The target was a DUF1330 domain-containing protein.

Target sequence: MSQHKPAYLVASIELPQGHASLADYAQAAMPIFKAHGAEVLVAGTSDQSVEVLEGNWLGSDAKLSLVKFPSMQHLKTCLNSDEYLTIKHLRTDIVDSNFSVAID

Starting binder sequence: SYLVDDDDAKYRSRYYIRGGRPAPRAEFIGVRSAGIRRLRLELYEDAADNLVLTMRRETRRGAVTVKVRLPPSQRRRDQ

Folding the sequences together gives this model.
């Protein structure tokens, strides 16, 4: 694995009706990601660059994020770190449907 | 590529060339934590140096496909 090949974390979540919020997760996770060299490229579907090609994206509370890490090893180290694992529940406790994909 | 937090999904990872550039693609089947039958992601840089993510998500209720395009000025301005 080359340290020159960036890796991307792509996450999509659907929030339950009734105003669930990822604000606490984002506040806790952002400094952790940044400490591991990450750069947040997209933080939610309100980003003006999102184009819906098929289906109904804006008719749900779906969120999309794209985070760039310097390498897959940086990404894996971050997601397996004690500091991230301590706050991961802030996301996993509130979403109905989600995925996260690491791709390089 | 791998699916974080889901050990049961079957997946394929492909590496393609688009306009002389790498274009990683990942496809997952049976993402039970999200009720997804098939998930396809493609991430590449196009000829104008935009970073492009395409995501197709297929459930029992149909498919959603979105495309995100980030111009170079928006992803490299602070570097």
């Amino acid at each position: 694995m080359s340290q020159h090949k960036p890796a991307y974390l792509v996450a999509s979540i659907e929030l339950p009706q009734g105003h669930a919020s990822l604000a606490d997760y984002a506040q806790a996770a952002m400094p952790i990601f940044k400490a591991h060299g990450a750069e947040v490229l997209v933080a939610g579907t309100s980003d003006q660059s999102v184009e819906v090609l098929e289906g109904n994206w804006l008719g749900s509370d779906a969120k999309l994020s794209l985070v760039k890490f310097p390498s897959m090893q940086h990404l894996k180290t971050c997601l397996n770190s004690d500091e991230y694992l301590t706050i991961k529940h802030l996301r996993t406790d509130i979403v109905d449907s989600n995925f996260s994909v690491a791709i390089d | 590529s791998y699916l974080v937090d889901d050990d049961d999904a079957k997946y394929r990872s492909r590496y393609y060339i688009r306009g002389g550039r790498p274009a990683p693609r990942a496809e997952f089947i049976g993402v039970r934590s999200a009720g997804i039958r098939r998930l396809r992601l493609e991430l590449y840089e196009d000829a104008a140096d935009n970073l492009v993510l395409t995501m197709r998500r297929e459930t029992r209720r149909g498919a959603v496909t979105v495309k995100v395009r980030l111009p170079p000025s928006q992803r490299r301005r602070d570097q």

All structures and outcomes described here were predicted by computation, and none was measured.

## Mutant 1

Tyr2His/Leu39Phe/Ala63Gly appeared to impair predicted binding severely. In the starting binder, Tyr2 lay against target Lys76 and Ala102, Leu39 met target Phe99, and Ala63 only grazed the surface. The mutant could not be placed reliably on the target, so no single edit could be blamed. The starting binder remained the parent sequence.

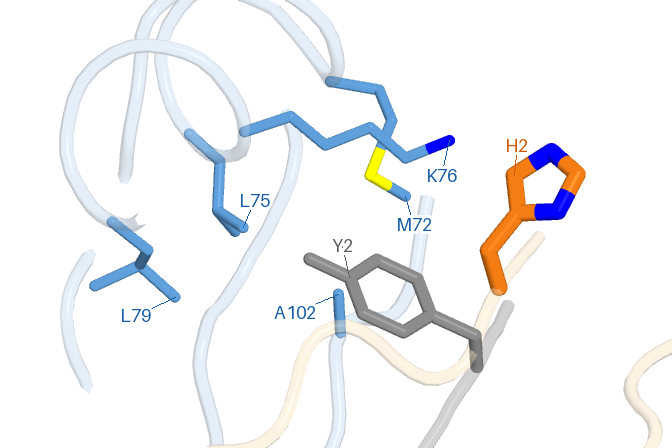
Tyr2His near target Met72, Lys76 and Ala102, with the old side chain gray, the new one orange and target residues blue. In every panel, a dashed line is a polar contact in that particular model; some don't hold up in repeat predictions, and the text doesn't count them.

## Mutant 2

Introduced into the binder's second strand, Pro24Arg improved the predicted affinity. Proline had scarcely reached target Ile103, whereas arginine rested against target Tyr8, Ile103 and Asp104 and hydrogen-bonded to the backbone of Pro6. Binder Ser1 and Tyr15 also gained contacts. The longer side chain probably covered surface that proline had left unused, and the edit was carried forward.

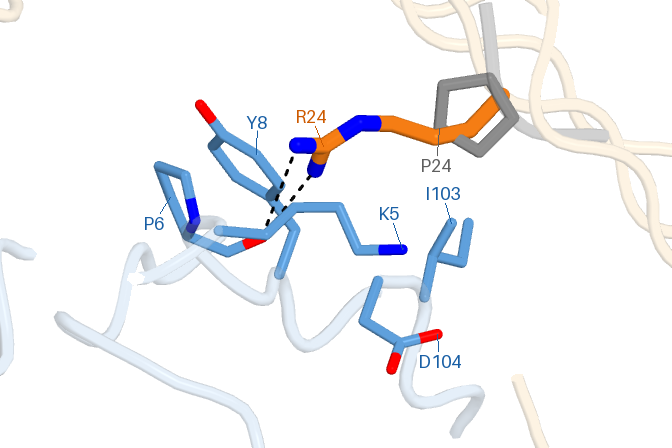
Pro24Arg beside target Pro6, Tyr8, Ile103 and Asp104.

## Mutant 3

With Arg24Ile/Lys67Arg/Leu70Val applied, modelled binding was maintained. Binder Ile24 still met target Tyr8 and Asp104 but lost Ile103 and the hydrogen bond to Pro6. In the binder's fifth strand, Arg67 added a salt bridge to target Glu51, while Val70 retained target Leu41 but lost Val42. Gains and losses may have cancelled, and the parent sequence was kept.

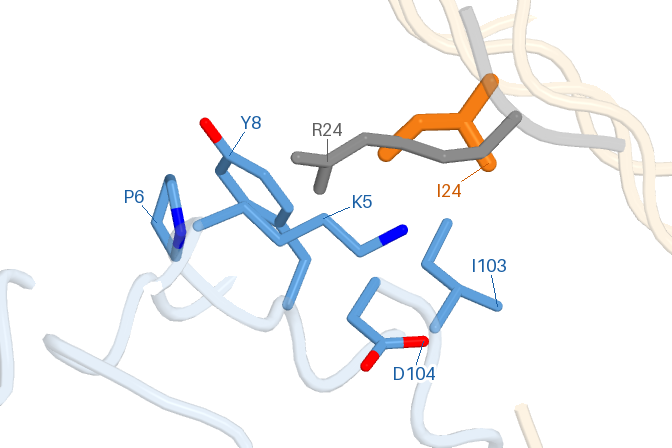
Arg24Ile beside target Pro6, Tyr8, Ile103 and Asp104.

## Mutant 4

Arg24Ile/Lys67Arg/Gln74Lys yielded a binder predicted to be looser and was set aside. Binder Ile24 kept only target Ile103, and binder Ser1 lost its hydrogen bond to target Asp104. Binder Arg67 again paired with target Glu51, while binder Lys74 made only glancing contact. The losses around position 24 offered a plausible cause, although that edit was not isolated.

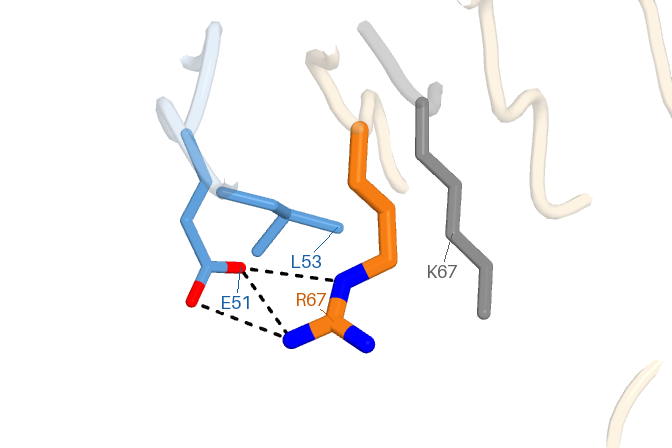
Lys67Arg with target Glu51 and Leu53.

## Mutant 5

Arg76Lys was expected to leave binding as it was. Neither side chain at this binder loop position made lasting contact with the target, and the positive charge was preserved. The parent sequence was unchanged.

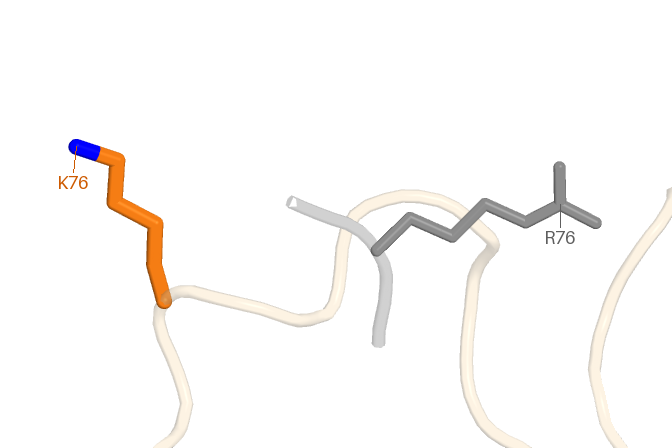
Arg76Lys, with the old binder overlaid on the new pose and no target residue near enough to draw.

## Mutant 6

When Leu70Val was made, the binder was predicted to bind better, and this became the parent sequence. The smaller side chain kept target Leu41 and gave up Val42, while binder Arg76 gained packing and a backbone hydrogen bond with target Glu39. Valine's preference for strands may have steadied the fifth strand and helped the following loop settle against the target.

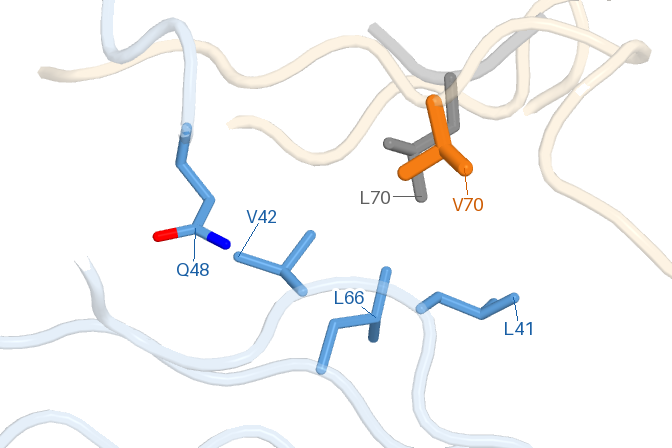
Leu70Val with target Leu41, Val42, Gln48 and Leu66.

## Mutant 7

Arg76Lys, now in the Val70 background, appeared to have no effect on predicted binding. Lysine lost arginine's salt bridge to target Glu39 and its hydrogen bond to the Ala38 backbone. It retained the packing and backbone hydrogen bond with Glu39, which suggested that these were sufficient. Arginine stayed in the parent sequence.

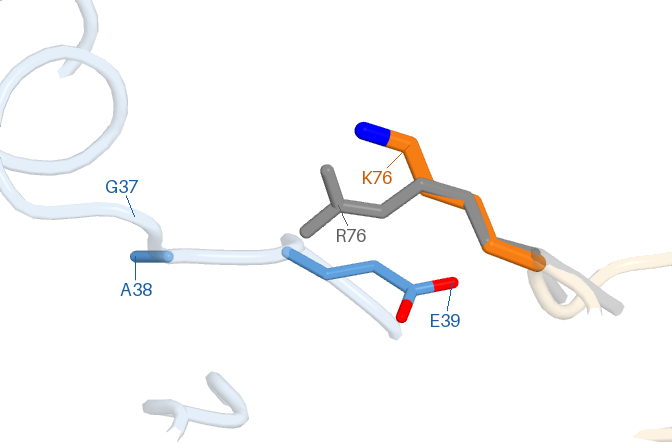
Arg76Lys beside target Gly37, Ala38 and Glu39.

## Mutant 8

Introduced into the third strand, Leu43Ala severely compromised the computed affinity and was not kept. Leucine had nestled against target Tyr8 and Leu66, and alanine reached neither. Binder Ser1, Tyr15 and Arg24 also lost interactions, suggesting that this hydrophobic contact supported the surrounding interface.

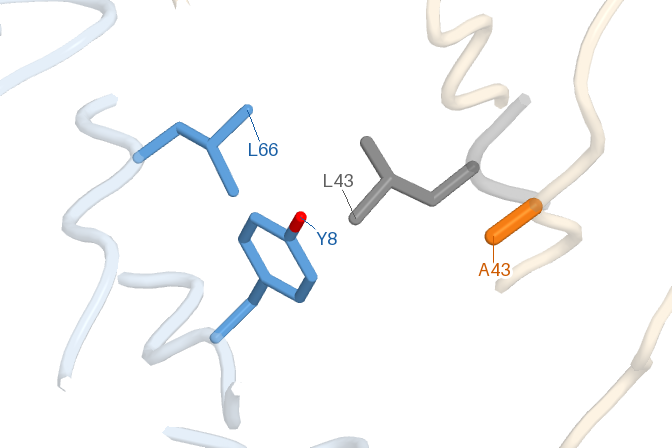
Leu43Ala with target Tyr8 and Leu66.

## Mutant 9

With Tyr15Arg/Arg24Ile/Val31Leu applied, predicted binding was enhanced, and all three edits entered the parent sequence. In the binder's first strand, Arg15 preserved tyrosine's contact with target Lys5 and added a salt bridge to Asp104 and a hydrogen bond to its backbone. Binder Ile24 lost the bond to target Pro6 but still covered Tyr8, Ile103 and Asp104. Binder Leu31 had no persistent contact. Arg15 may have taken over the polar role at this patch, although no edit could be credited alone.

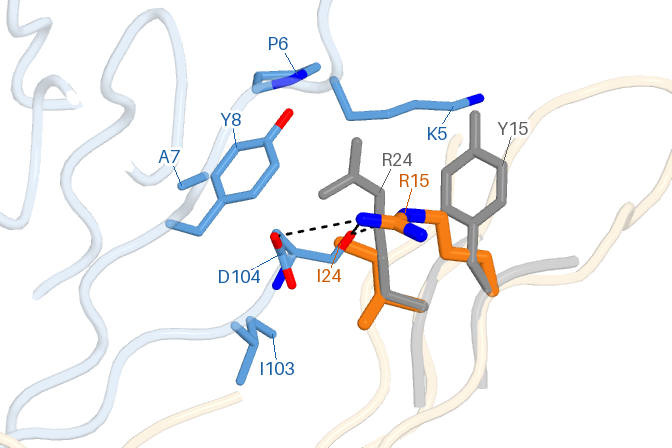
Arg24Ile and Tyr15Arg near target Lys5, Tyr8, Ile103 and Asp104.

## Mutant 10

Arg76Phe yielded a looser binder in the predictions and was dropped. Arginine had hydrogen-bonded to the backbone of target Gly37 and held Glu39 through packing, a salt bridge and a backbone hydrogen bond. Phenylalanine sustained none of these. Unlike lysine, an uncharged ring presumably could not keep the loop beside this acidic residue.

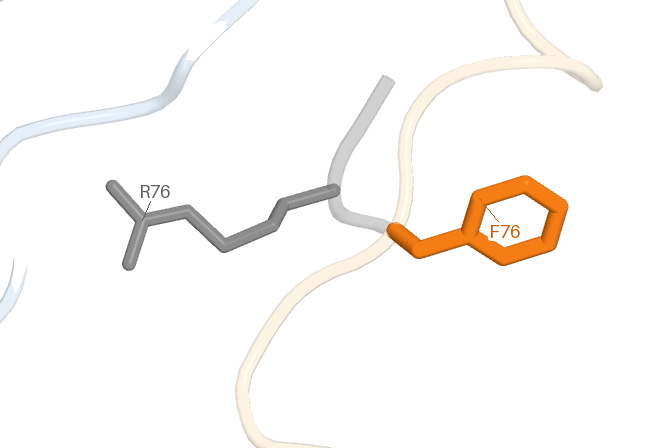
Arg76Phe, with the old binder superimposed on the new pose and no target residue within drawing range.

## Mutant 11

Tyr2Trp was expected to leave binding unchanged. The larger ring exchanged target Met72 for Leu79 on the same helix, while keeping Leu75, Lys76 and the backbone hydrogen bond with Ala102. The site seemed to accept extra bulk without rewarding it, and tyrosine was retained.

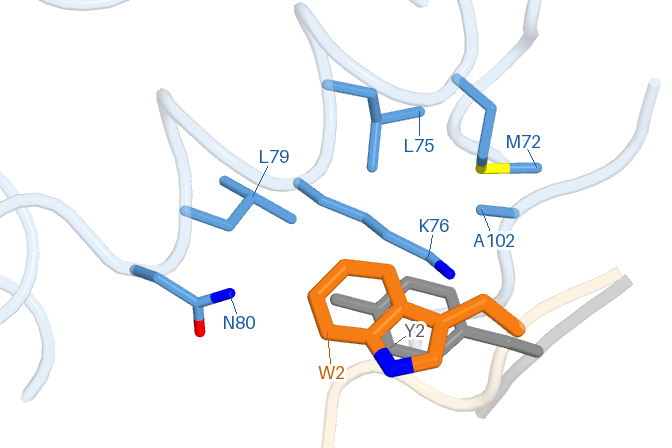
Tyr2Trp near target Met72, Leu75, Lys76, Leu79 and Ala102.

## Mutant 12

When Leu3Ala/Val4Leu/Lys67Arg was made, the binder was predicted to bind equally well. Binder position 3 only brushed the target with either side chain. Binder Leu4 kept valine's contacts, including the backbone pairing with target Ser100, and also reached Leu9. Binder Arg67 again formed a salt bridge with target Glu51. These additions brought no net benefit, and the parent sequence stood.

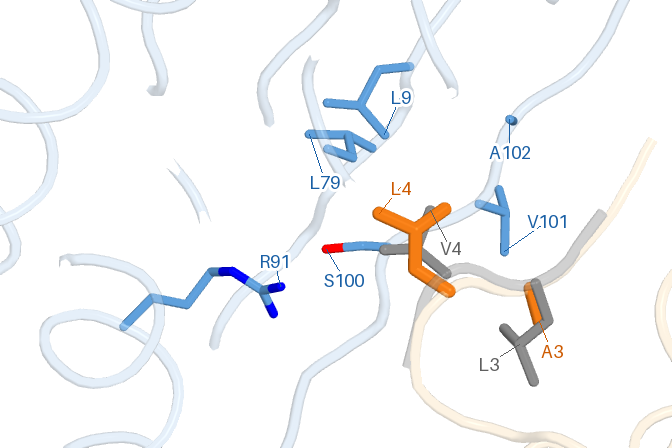
Val4Leu and Leu3Ala near target Leu9, Leu79, Ser100 and Val101.

## Mutant 13

Phe28Asp/Leu53Phe/Arg61Tyr appeared to impair modelled binding greatly and was discarded. Binder Phe28, in the second strand, had covered target Val101 and Ile103, which aspartate did not engage. In the fourth strand, binder Phe53 kept target Val10 and added Leu64 and Leu66, while binder Met55 lost target Phe99. Binder position 61 stayed out of contact. Placing a charge opposite hydrophobic residues was a likely cause, but crowding by Phe53 could not be excluded.

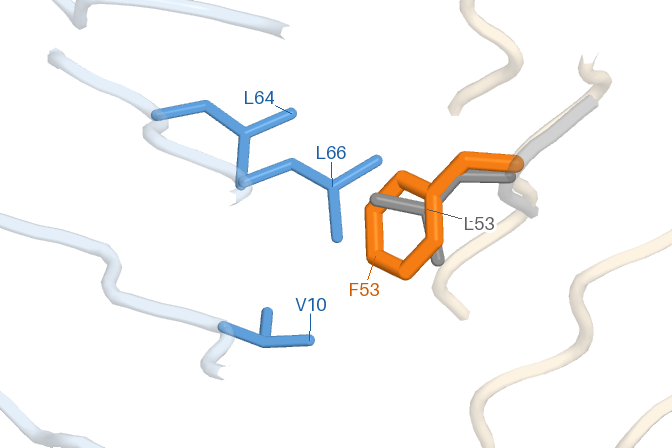
Leu53Phe with target Val10, Leu64 and Leu66.

## Mutant 14

Introduced together, Tyr2Leu/Asp5Trp/Ile36Phe compromised the predicted affinity and was not adopted. Binder Trp5 lost aspartate's salt bridges to target Lys88 and Arg91 and occupied the site formerly held by binder Tyr2. The backbone pairing of binder position 2 moved from target Ala102 to Ser100, whereas binder position 36 still met target Phe99. The binder's N-terminal segment thus seemed to have slipped out of register, which may explain the decline.

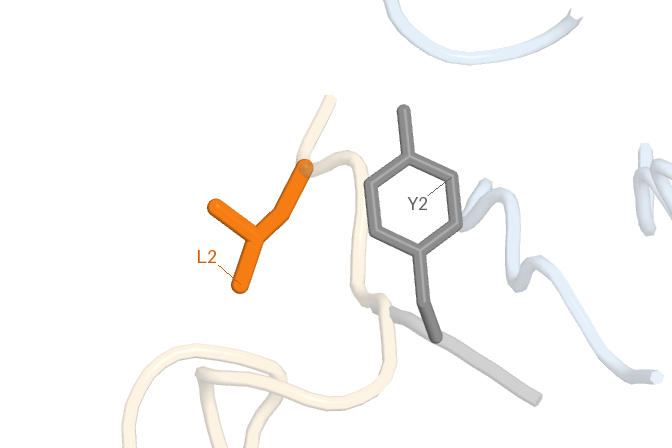
Tyr2Leu, with the old binder overlaid on the new pose and no target residue close enough to show.

## Mutant 15

With Tyr2Met/Arg15Lys/Gln79Arg applied, computed binding was maintained. Binder Met2 kept tyrosine's contacts except target Leu75, and binder position 79 remained unengaged. Binder Lys15 lost the salt bridge and hydrogen bond to target Asp104, and the contacts did not explain why this carried no net cost. The parent sequence was kept.

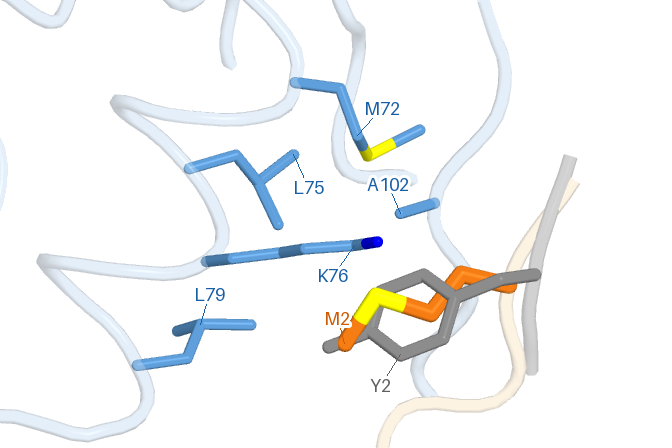
Tyr2Met near target Met72, Leu75, Lys76 and Ala102.

## Mutant 16

Tyr2Glu yielded a binder predicted to be equivalent to the parent sequence and was not carried forward. Glutamate gave up packing against target Met72, Leu75 and Ala102 but formed a salt bridge with Lys76. As with tryptophan and methionine, the backbone hydrogen bond to target Ala102 survived, suggesting that it mattered more than the side chain.

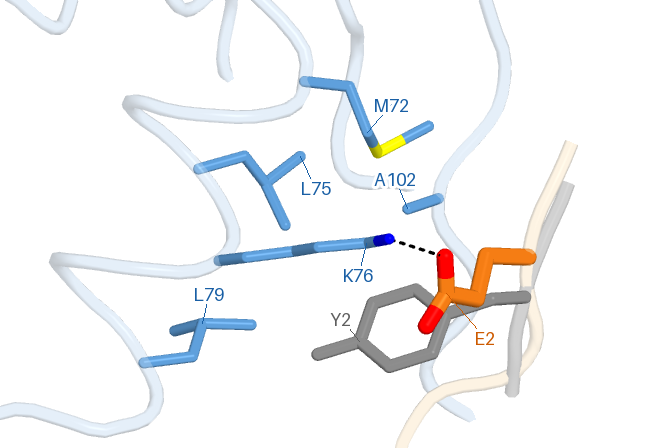
Tyr2Glu near target Met72, Leu75, Lys76 and Ala102.

## Final design and target preferences

The best design was mutant 9, which differed from the start by Tyr15Arg/Pro24Ile/Val31Leu/Leu70Val. It was predicted to bind far better than the starting binder, with a confidently modelled interface.

Final binder sequence: SYLVDDDDAKYRSRRYIRGGRPAIRAEFIGLRSAGIRRLRLELYEDAADNLVLTMRRETRRGAVTVKVRVPPSQRRRDQ

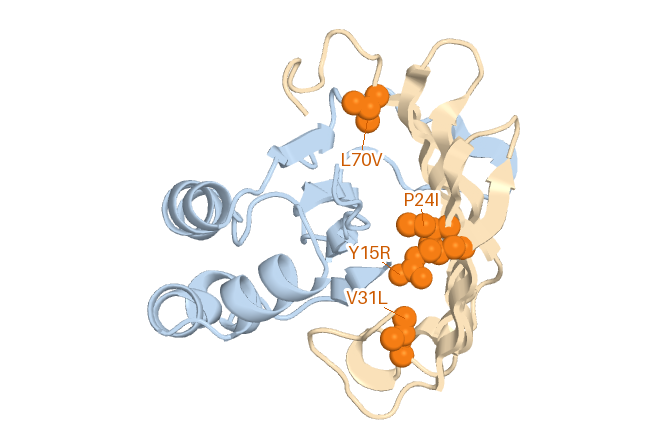
The final complex, with the target pale blue, the binder pale orange and side chains that differ from the start as orange spheres.

The predictions favored a hydrophobic binder sheet laid over the target's strands. Binder Leu43 met target Tyr8, Phe28 covered target Val101 and Ile103, Leu41 and Leu53 met target Val10, and Ile36, Leu39 and Met55 surrounded target Phe99. Backbone pairing joined binder positions 2 and 4 to target Ala102 and Ser100, and binder positions 65 and 67 to the target's Glu51–Glu54 strand.

Around this core, the predictions favored valine at binder position 70, a basic residue at 76 facing target Glu39, and either arginine at 24 or isoleucine accompanied by a basic residue at 15. Binder position 2 accepted varied side chains while its backbone pairing held, and no mutant containing Arg67 improved on its parent sequence. The predictions argued against trimming binder Leu43 to alanine or placing phenylalanine at 76. With less certainty, because these edits came in combinations, they also disfavored a charge at binder position 28, added bulk at 39 or 53, and replacing binder Asp5 with a large hydrophobic residue.